# Fitting a minibinder to a RelE/ParE family toxin

The target is a type II toxin-antitoxin system RelE/ParE family toxin: MKPVNLSRRAETDLAEAVGFIARENPAAAIAMRHRIAEAFALFARFPEAGIAQPGQAERILQAKGTPYRLIYRSDMAGVVILRIWHGARSWPPVS

The starting design is an 81-residue minibinder: GATITFTLEGETETLDVEELAKNPETRRRLRRIFRKAFKSPKGKRELDALLDRLAAAASQSNNPEDVELLQIFAGAYAEVQ

Here is the predicted structure of the unmutated complex.
Amino acid sequence: MKPVNLSRRAETDLAEAVGFIARENPAAAIAMRHRIAEAFALFARFPEAGIAQPGQAERILQAKGTPYRLIYRSDMAGVVILRIWHGARSWPPVS
Amino acid sequence: GATITFTLEGETETLDVEELAKNPETRRRLRRIFRKAFKSPKGKRELDALLDRLAAAASQSNNPEDVELLQIFAGAYAEVQ
């Protein structure tokens, strides 16, 4: 199984998402952390499970049961989650 | 609706895909099926092969529904280990 890590930016994204949810619904924040952990286990075994984007190295996985998507890459060294991105926002960000 | 059919140790199961996504009782049935298969080396090998086929299908189709199905099955697999 491959190692799975959060980038520093994804760590910040997670803290902000959990903090935002927890202000209104602490149980939902706990559930979100659980869904992220499930995604880690999935990536460790099936690093190419997420949606591939044409011409891009990044893949996208919907964190099941949450409004968030995981933007990640995998290579021979492992999996890095780059961003945790709310589904209401376009990815990649455009203006 | 769409269904998934699979066989573990000679027992064939058919589950509704939308019910798997929406209904905790259907996911609990999936876990019971997996728990039974996991008790034997042959059942575990067949379950691992099922997961591999679902992962290959999701990767090749690049289809969100196939990714969701893989997530549900992998989650159930992880819960019964």
């Amino acid at each position: 199984m491959k190692p799975v890590n959060l980038s520093r930016r994804a760590e910040t994204d997670l803290a902000e998402a959990v903090g935002f949810i927890a202000r209104e619904n602490p149980a939902a924040a706990i559930a979100m952390r659980h869904r992220i952990a499930e995604a880690f286990a999935l990536f460790a075994r099936f690093p190419e499970a997420g949606i591939a984007q044409p011409g891009q190295a990044e893949r996208i996985l919907q964190a099941k049961g949450t409004p968030y998507r995981l933007i990640y890459r995998s290579d021979m060294a492992g999996v890095v989650i780059l961003r945790i991105w709310h589904g209401a926002r376009s990815w990649p960000p455009v203006s | 609706g769409a269904t998934i059919t699979f066989t573990l140790e000679g027992e064939t199961e058919t589950l509704d895909v939308e019910e798997l996504a929406k209904n905790p009782e259907t996911r609990r049935r999936l876990r019971r099926i997996f728990r039974k298969a996991f008790k034997s080396p042959k059942g575990k090998r067949e379950l691992d092969a099922l997961l591999d086929r679902l992962a290959a299908a999701a990767s090749q189709s690049n289809n969100p529904e196939d990714v969701e199905l893989l997530q549900i099955f992998a989650g159930a697999y992880a819960e019964v280990q």

The site centers on a target helix carrying R35, E38, A39, A41, L42 and R45, with F46 just beyond it and L61, Q62 and K64 nearby. The binder approaches mainly through its third and fourth helices. Every structure and binding effect here is a computed prediction, plausible but never measured.

Each candidate adds substitutions to the working design, the best binder so far, and is compared with it.

## Where helices 3 and 4 meet the toxin

Should D52N/S61T/Q71M/I72V go into the affinity-maturation round? Yes, it is predicted to boost binding, and it becomes the working design.

The binder shifts on the target. Q71 lay against target L61 and K64 and hydrogen-bonded to the Q62 backbone, whereas M71 rests on target E38, A39 and L42, a plausible home for a flexible, nonpolar side chain. Position 72 leaves target K64 and only grazes R35 and E38. N52 trades a salt bridge with target R45 for a hydrogen bond, and position 61 stays out of contact.

Elsewhere, binder R27 pairs with target E38, though near the like-charged R35. Binder L51 reaches target R45, and binder N62 lets go of target I51 and A52. No single substitution can claim the gain.

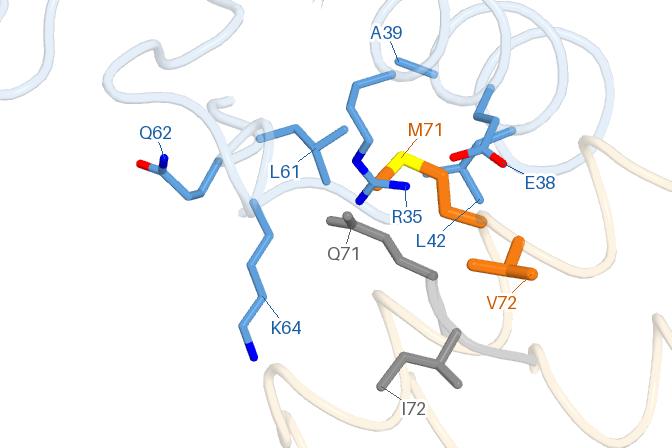
Q71M and I72V near target R35, E38, L42 and K64, with old side chains gray, new ones orange and target residues blue. Only one of the repeated predictions is pictured each time, with dashes for its possible hydrogen bonds; the discussion ignores those that don't recur across predictions.

After N52L/A74E/Y77L, how well does this binder bind? Probably far less well, and the model cannot place it reliably. Leucine cannot keep N52's hydrogen bond to target R45, and glutamate puts a charge where A74 sat against target A41. Either could hurt, while Y77 only brushed target R45.

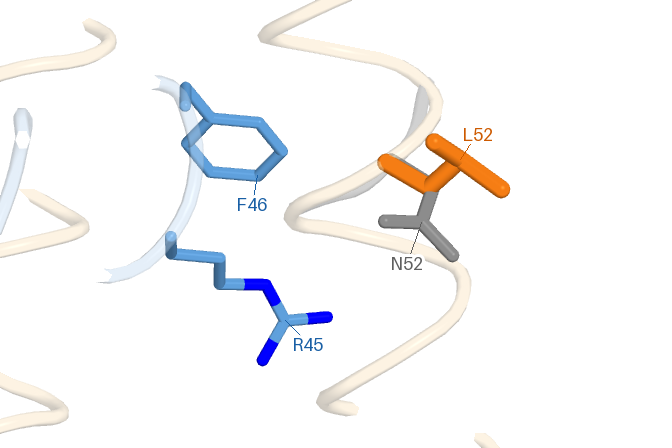
N52L overlaid on the earlier pose, beside target R45 and F46.

How does E68K/M71Q/G75F change affinity for the target? It probably lowers it sharply, leaving no dependable pose. Binder E68 formed a salt bridge with target R35 and leaned on K64, both of which a lysine would likely repel. Glutamine makes position 71 polar again, and phenylalanine may crowd target E38 and A41, which G75 skimmed.

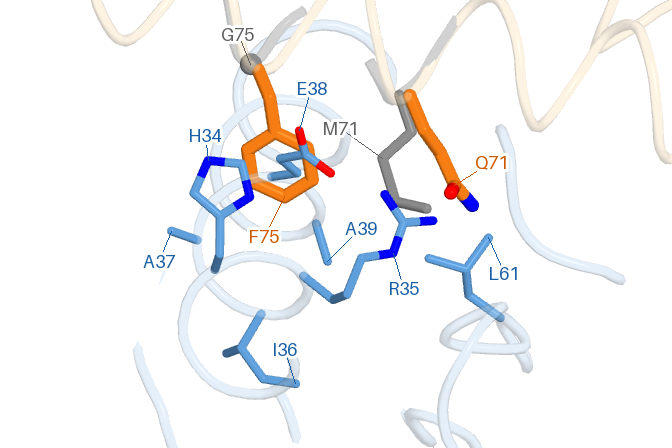
M71Q and G75F overlaid on the earlier pose, near target R35, E38 and A39.

Can the D48Y/N52W/L70F/A74I variant out-bind the working design? No, it is predicted to fall far short, with its placement uncertain. Binder D48 held target R45 through a salt bridge and a backbone hydrogen bond, and tyrosine lacks the charge for that bridge. The other substitutions add bulk against target R45, L42, F46 and A41, perhaps more than fits.

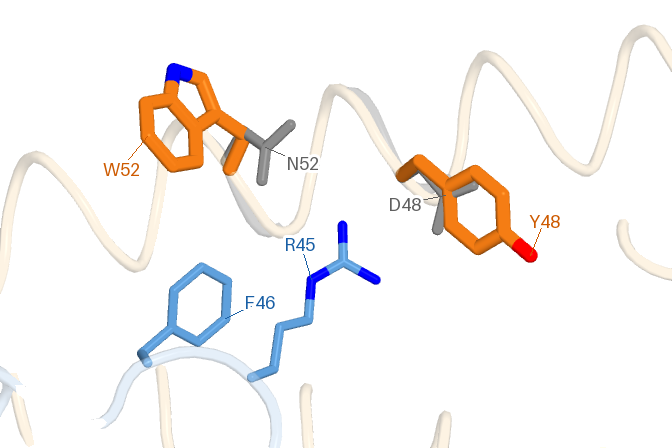
N52W and D48Y overlaid on the earlier pose, beside target R45 and F46.

## The acidic residues along the interface

Which direction does binding move with L51Q/E65K/E68A/E79Y? Steeply downward in the prediction, and no clear pose emerges. Binder L51 gave target R45 and F46 a nonpolar surface that glutamine would make polar. E68A removes the partner of target R35, E65K sets a positive charge near target K64, and E79Y replaces a hydrogen-bond partner of target H34.

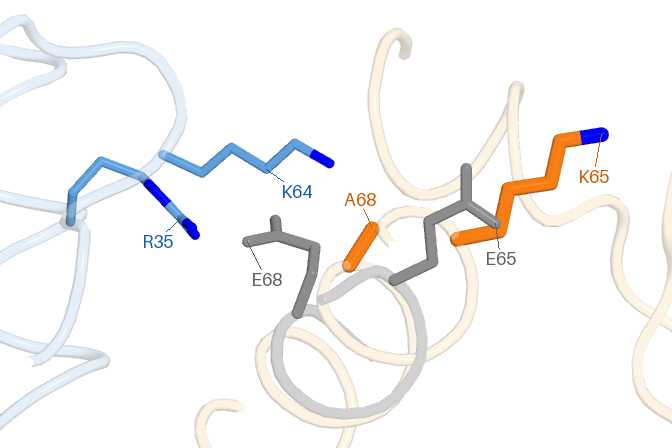
E68A and E65K overlaid on the earlier pose, near target R35 and K64.

Is binding to the target enhanced by the D48Q/E65Y/E79H variant? No, it is expected to be greatly diminished, and the binding mode is unresolved. The replaced acids faced target R45, K64 and H34, respectively. Glutamine can still form hydrogen bonds but not D48's salt bridge, so lost charge is a reasonable suspect.

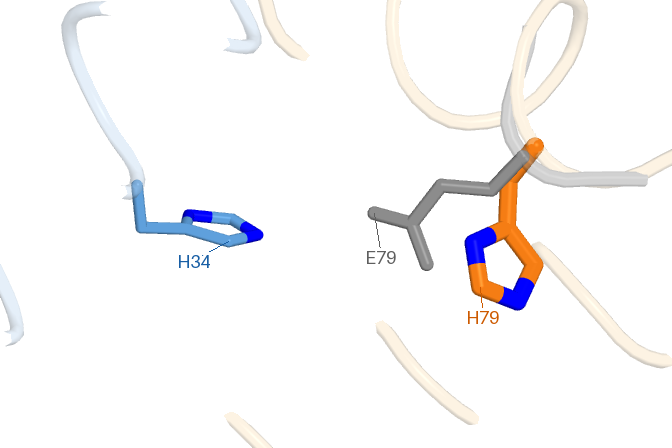
E79H overlaid on the earlier pose, beside target H34.

## Around target A41, L42 and F46

Should R27H/L51F/A74F advance to affinity maturation? No, it seems to undermine predicted binding badly, and the model finds no convincing fit. Aromatic rings can suit nonpolar surfaces, but binder L51 already meets target F46 and A74 meets target A41, so there may be little room. Histidine is also shorter than R27 and mostly neutral, a poor partner for target E38.

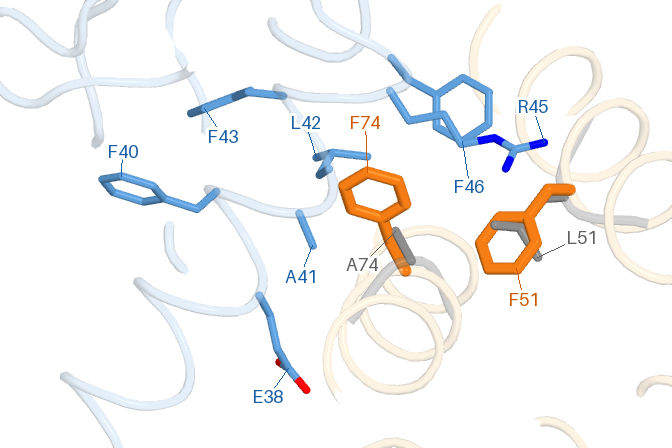
A74F and L51F overlaid on the earlier pose, near target A41, L42, R45 and F46.

With N52A/E68W/L70M/A74I, how well does the binder hold on? Probably much less well, with no trustworthy pose. The side chains that bonded to target R45 from position 52 and to target R35 from position 68 are gone. Isoleucine adds bulk against target A41. L70M, facing target L42 and F46, is conservative, but its own effect is hidden among these changes.

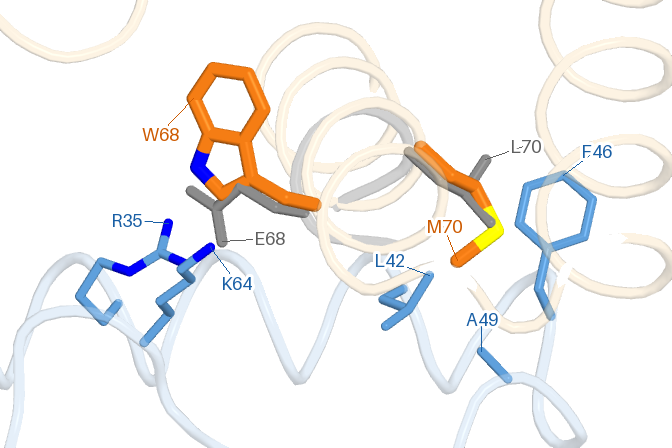
L70M and E68W overlaid on the earlier pose, near target R35, L42, F46 and K64.

## Target R45 and the face of binder helix 4

What does D48K/N52K/M71I do to affinity? It probably cuts it severely, and the complex is poorly defined. Both lysines bring positive charge to target R45, where an acid and an amide sat, making repulsion likely. Isoleucine stays nonpolar, but its branched shape may not follow M71 across target E38, A39 and L42.

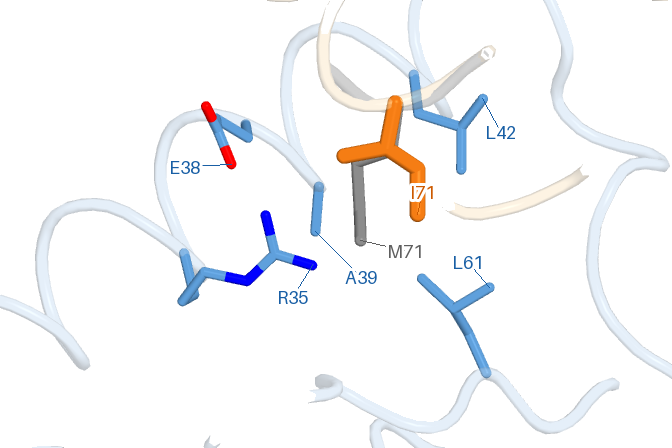
M71I overlaid on the earlier pose, near target E38, A39 and L42.

Can D48A/E68D/L70Q/M71P beat the working design? No, its predicted binding is far weaker, in a different pose. Binder position 48 leaves target R45 for A15. Positions 68, 70 and 71, which together covered target R35, E38, A39, L42, F46 and K64, make no lasting contact. Proline may distort helix 4, while glutamine removes a nonpolar anchor and aspartate shortens the acid's reach.

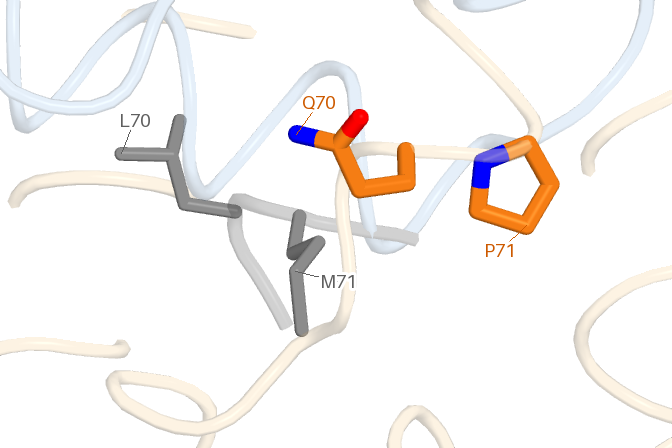
M71P and L70Q with the two binders superimposed, and no target residue close enough to draw.

Which way does R27Y/D48K/E68A move binding? Far downward, by prediction, with no reliable placement. Each replaced residue made a salt bridge: R27 with target E38, D48 with target R45 and E68 with target R35. Moving a positive charge away from R35 at position 27 apparently cannot make up for that.

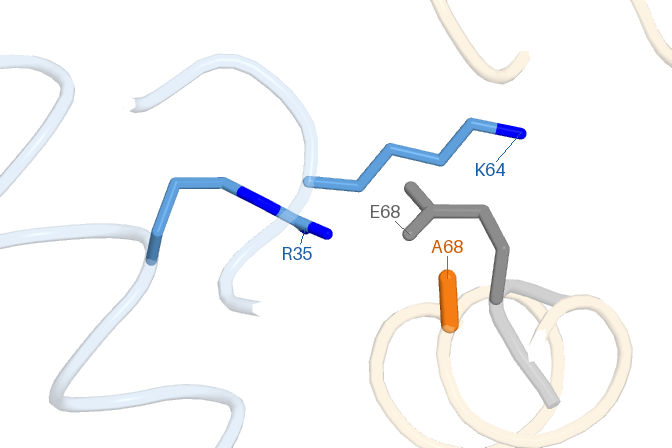
E68A overlaid on the earlier pose, near target R35 and K64.

Does E65F/E68A/L70F enhance binding? No, modelled binding is much diminished and the pose is uncertain. The binder's partners for target R45 are untouched, but helix 4 loses its acids near target R35 and K64. Phenylalanine may also fit target L42 and F46 less neatly than L70 did.

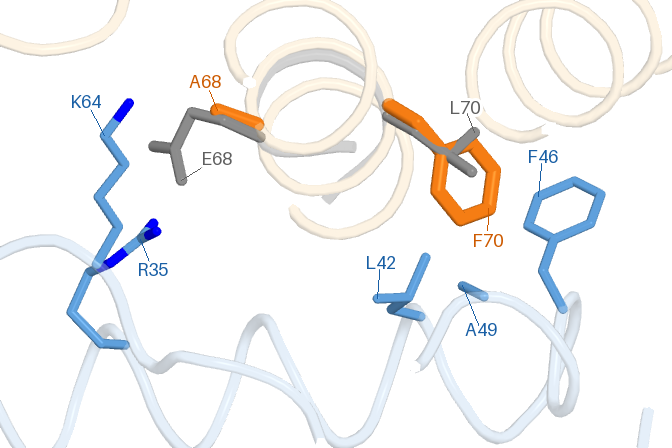
L70F and E68A overlaid on the earlier pose, near target R35, L42, F46 and K64.

Does L47I/N52A/D66R belong in the maturation round? No, it appears to weaken predicted binding greatly, and the model settles on no firm pose. Of the replaced residues, only N52 had a steady contact, its hydrogen bond to target R45. That loss is the most direct explanation, though L47I and D66R could act indirectly through the binder's fold or charge.

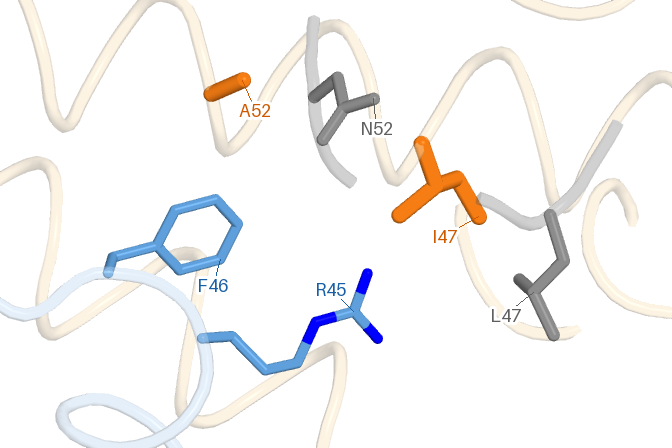
N52A and L47I, with target R45 and F46.

After D48W/N52W/Q81F, how well does it bind? Probably far worse, and its position is unclear. Tryptophan can stack against arginine, but here the rings seem a poor exchange for the polar grip of D48 and N52 on target R45. Q81, at the binder's tail, only grazed target M1.

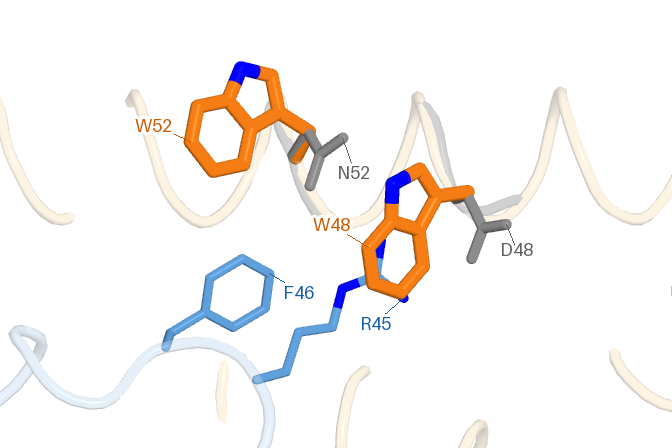
D48W and N52W overlaid on the earlier pose, beside target R45 and F46.

## Target R35 and E38, and the loop into helix 4

How does R27Y/M71Y/V72R affect affinity? It probably lowers it a great deal, without a credible pose. Tyrosine gives up R27's salt bridge to target E38, and a rigid ring may not fit M71's place on target A39 and L42. Arginine at 72 could in principle reach target E38, but would also approach the positive R35.

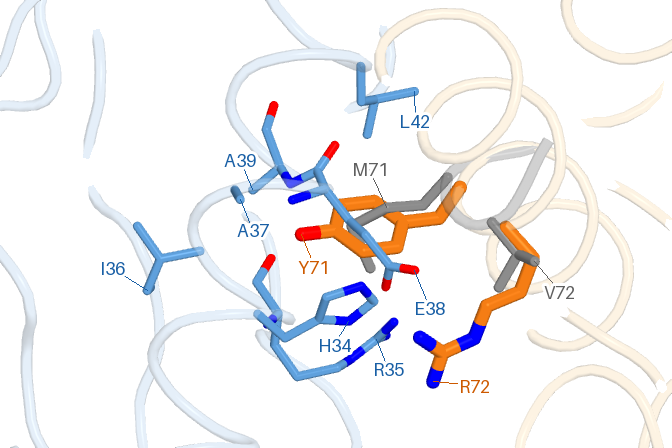
M71Y and V72R overlaid on the earlier pose, near target R35, E38, A39 and L42.

Can N62G/N63D/D66I out-bind the working design? Yes, the prediction says it can, and it becomes the new working design. None of these positions touches the target steadily, before or after, so their own contacts do not explain the gain. Nearby, binder E65 goes from brushing target K64 to forming a salt bridge with it. Glycine may ease the turn, and aspartate may cap the start of helix 4, helping to position E65.

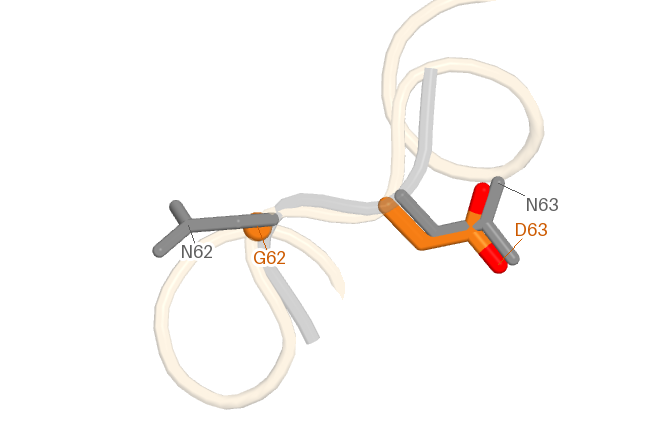
N62G and N63D, with no target residue close enough to draw.

Where does binding go with R27F/E68A/M71I/V72E? Sharply downward in the model, with no well-defined complex. The salt bridges from R27 to target E38 and from E68 to target R35 are forfeited, and isoleucine reshapes the contact with target A39 and L42. A glutamate at 72 might attract target R35, but could equally repel E38.

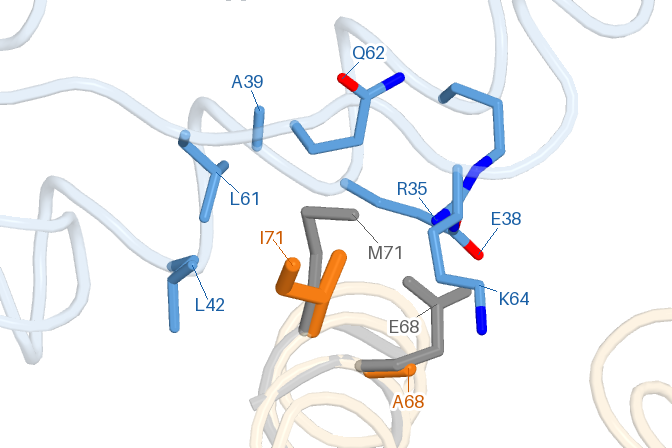
M71I and E68A overlaid on the earlier pose, near target R35, E38, L42 and K64.

## The whole interface

The best design overall combines D52N/S61T/Q71M/I72V with N62G/N63D/D66I. It is predicted to bind far better than the starting design, with a confidently modelled interface.

Its sequence is: GATITFTLEGETETLDVEELAKNPETRRRLRRIFRKAFKSPKGKRELDALLNRLAAAASQTGDPEIVELLMVFAGAYAEVQ

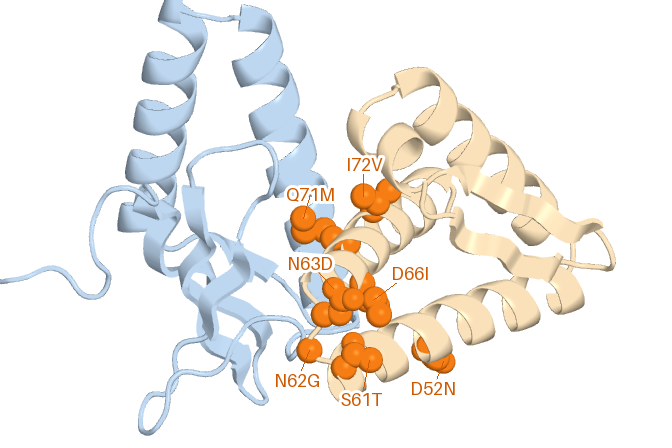
The final complex, with the target pale blue, the binder pale orange and side chains that differ from the start as orange spheres.

The predictions favor a close-fitting nonpolar center. Binder L51, A55 and L70 gather around target F46, while L70, M71 and A74 cover target L42. Methionine at 71 also spans target E38 and A39, and a small residue at 74 suits target A41. At the edge, binder Y77 rests on target M1.

Around that center, they favor complementary polar side chains: an acid at 48 and asparagine at 52 for target R45, glutamates at 68 and 65 for target R35 and K64, and arginine at 27 for target E38.

They disfavor candidates that remove or reverse those charges, put large rings at 51, 70, 71 or 74, add polarity to the center, or place proline in helix 4. Every candidate changes several positions at once, so these preferences are inferred from combinations, and none is established for a substitution alone.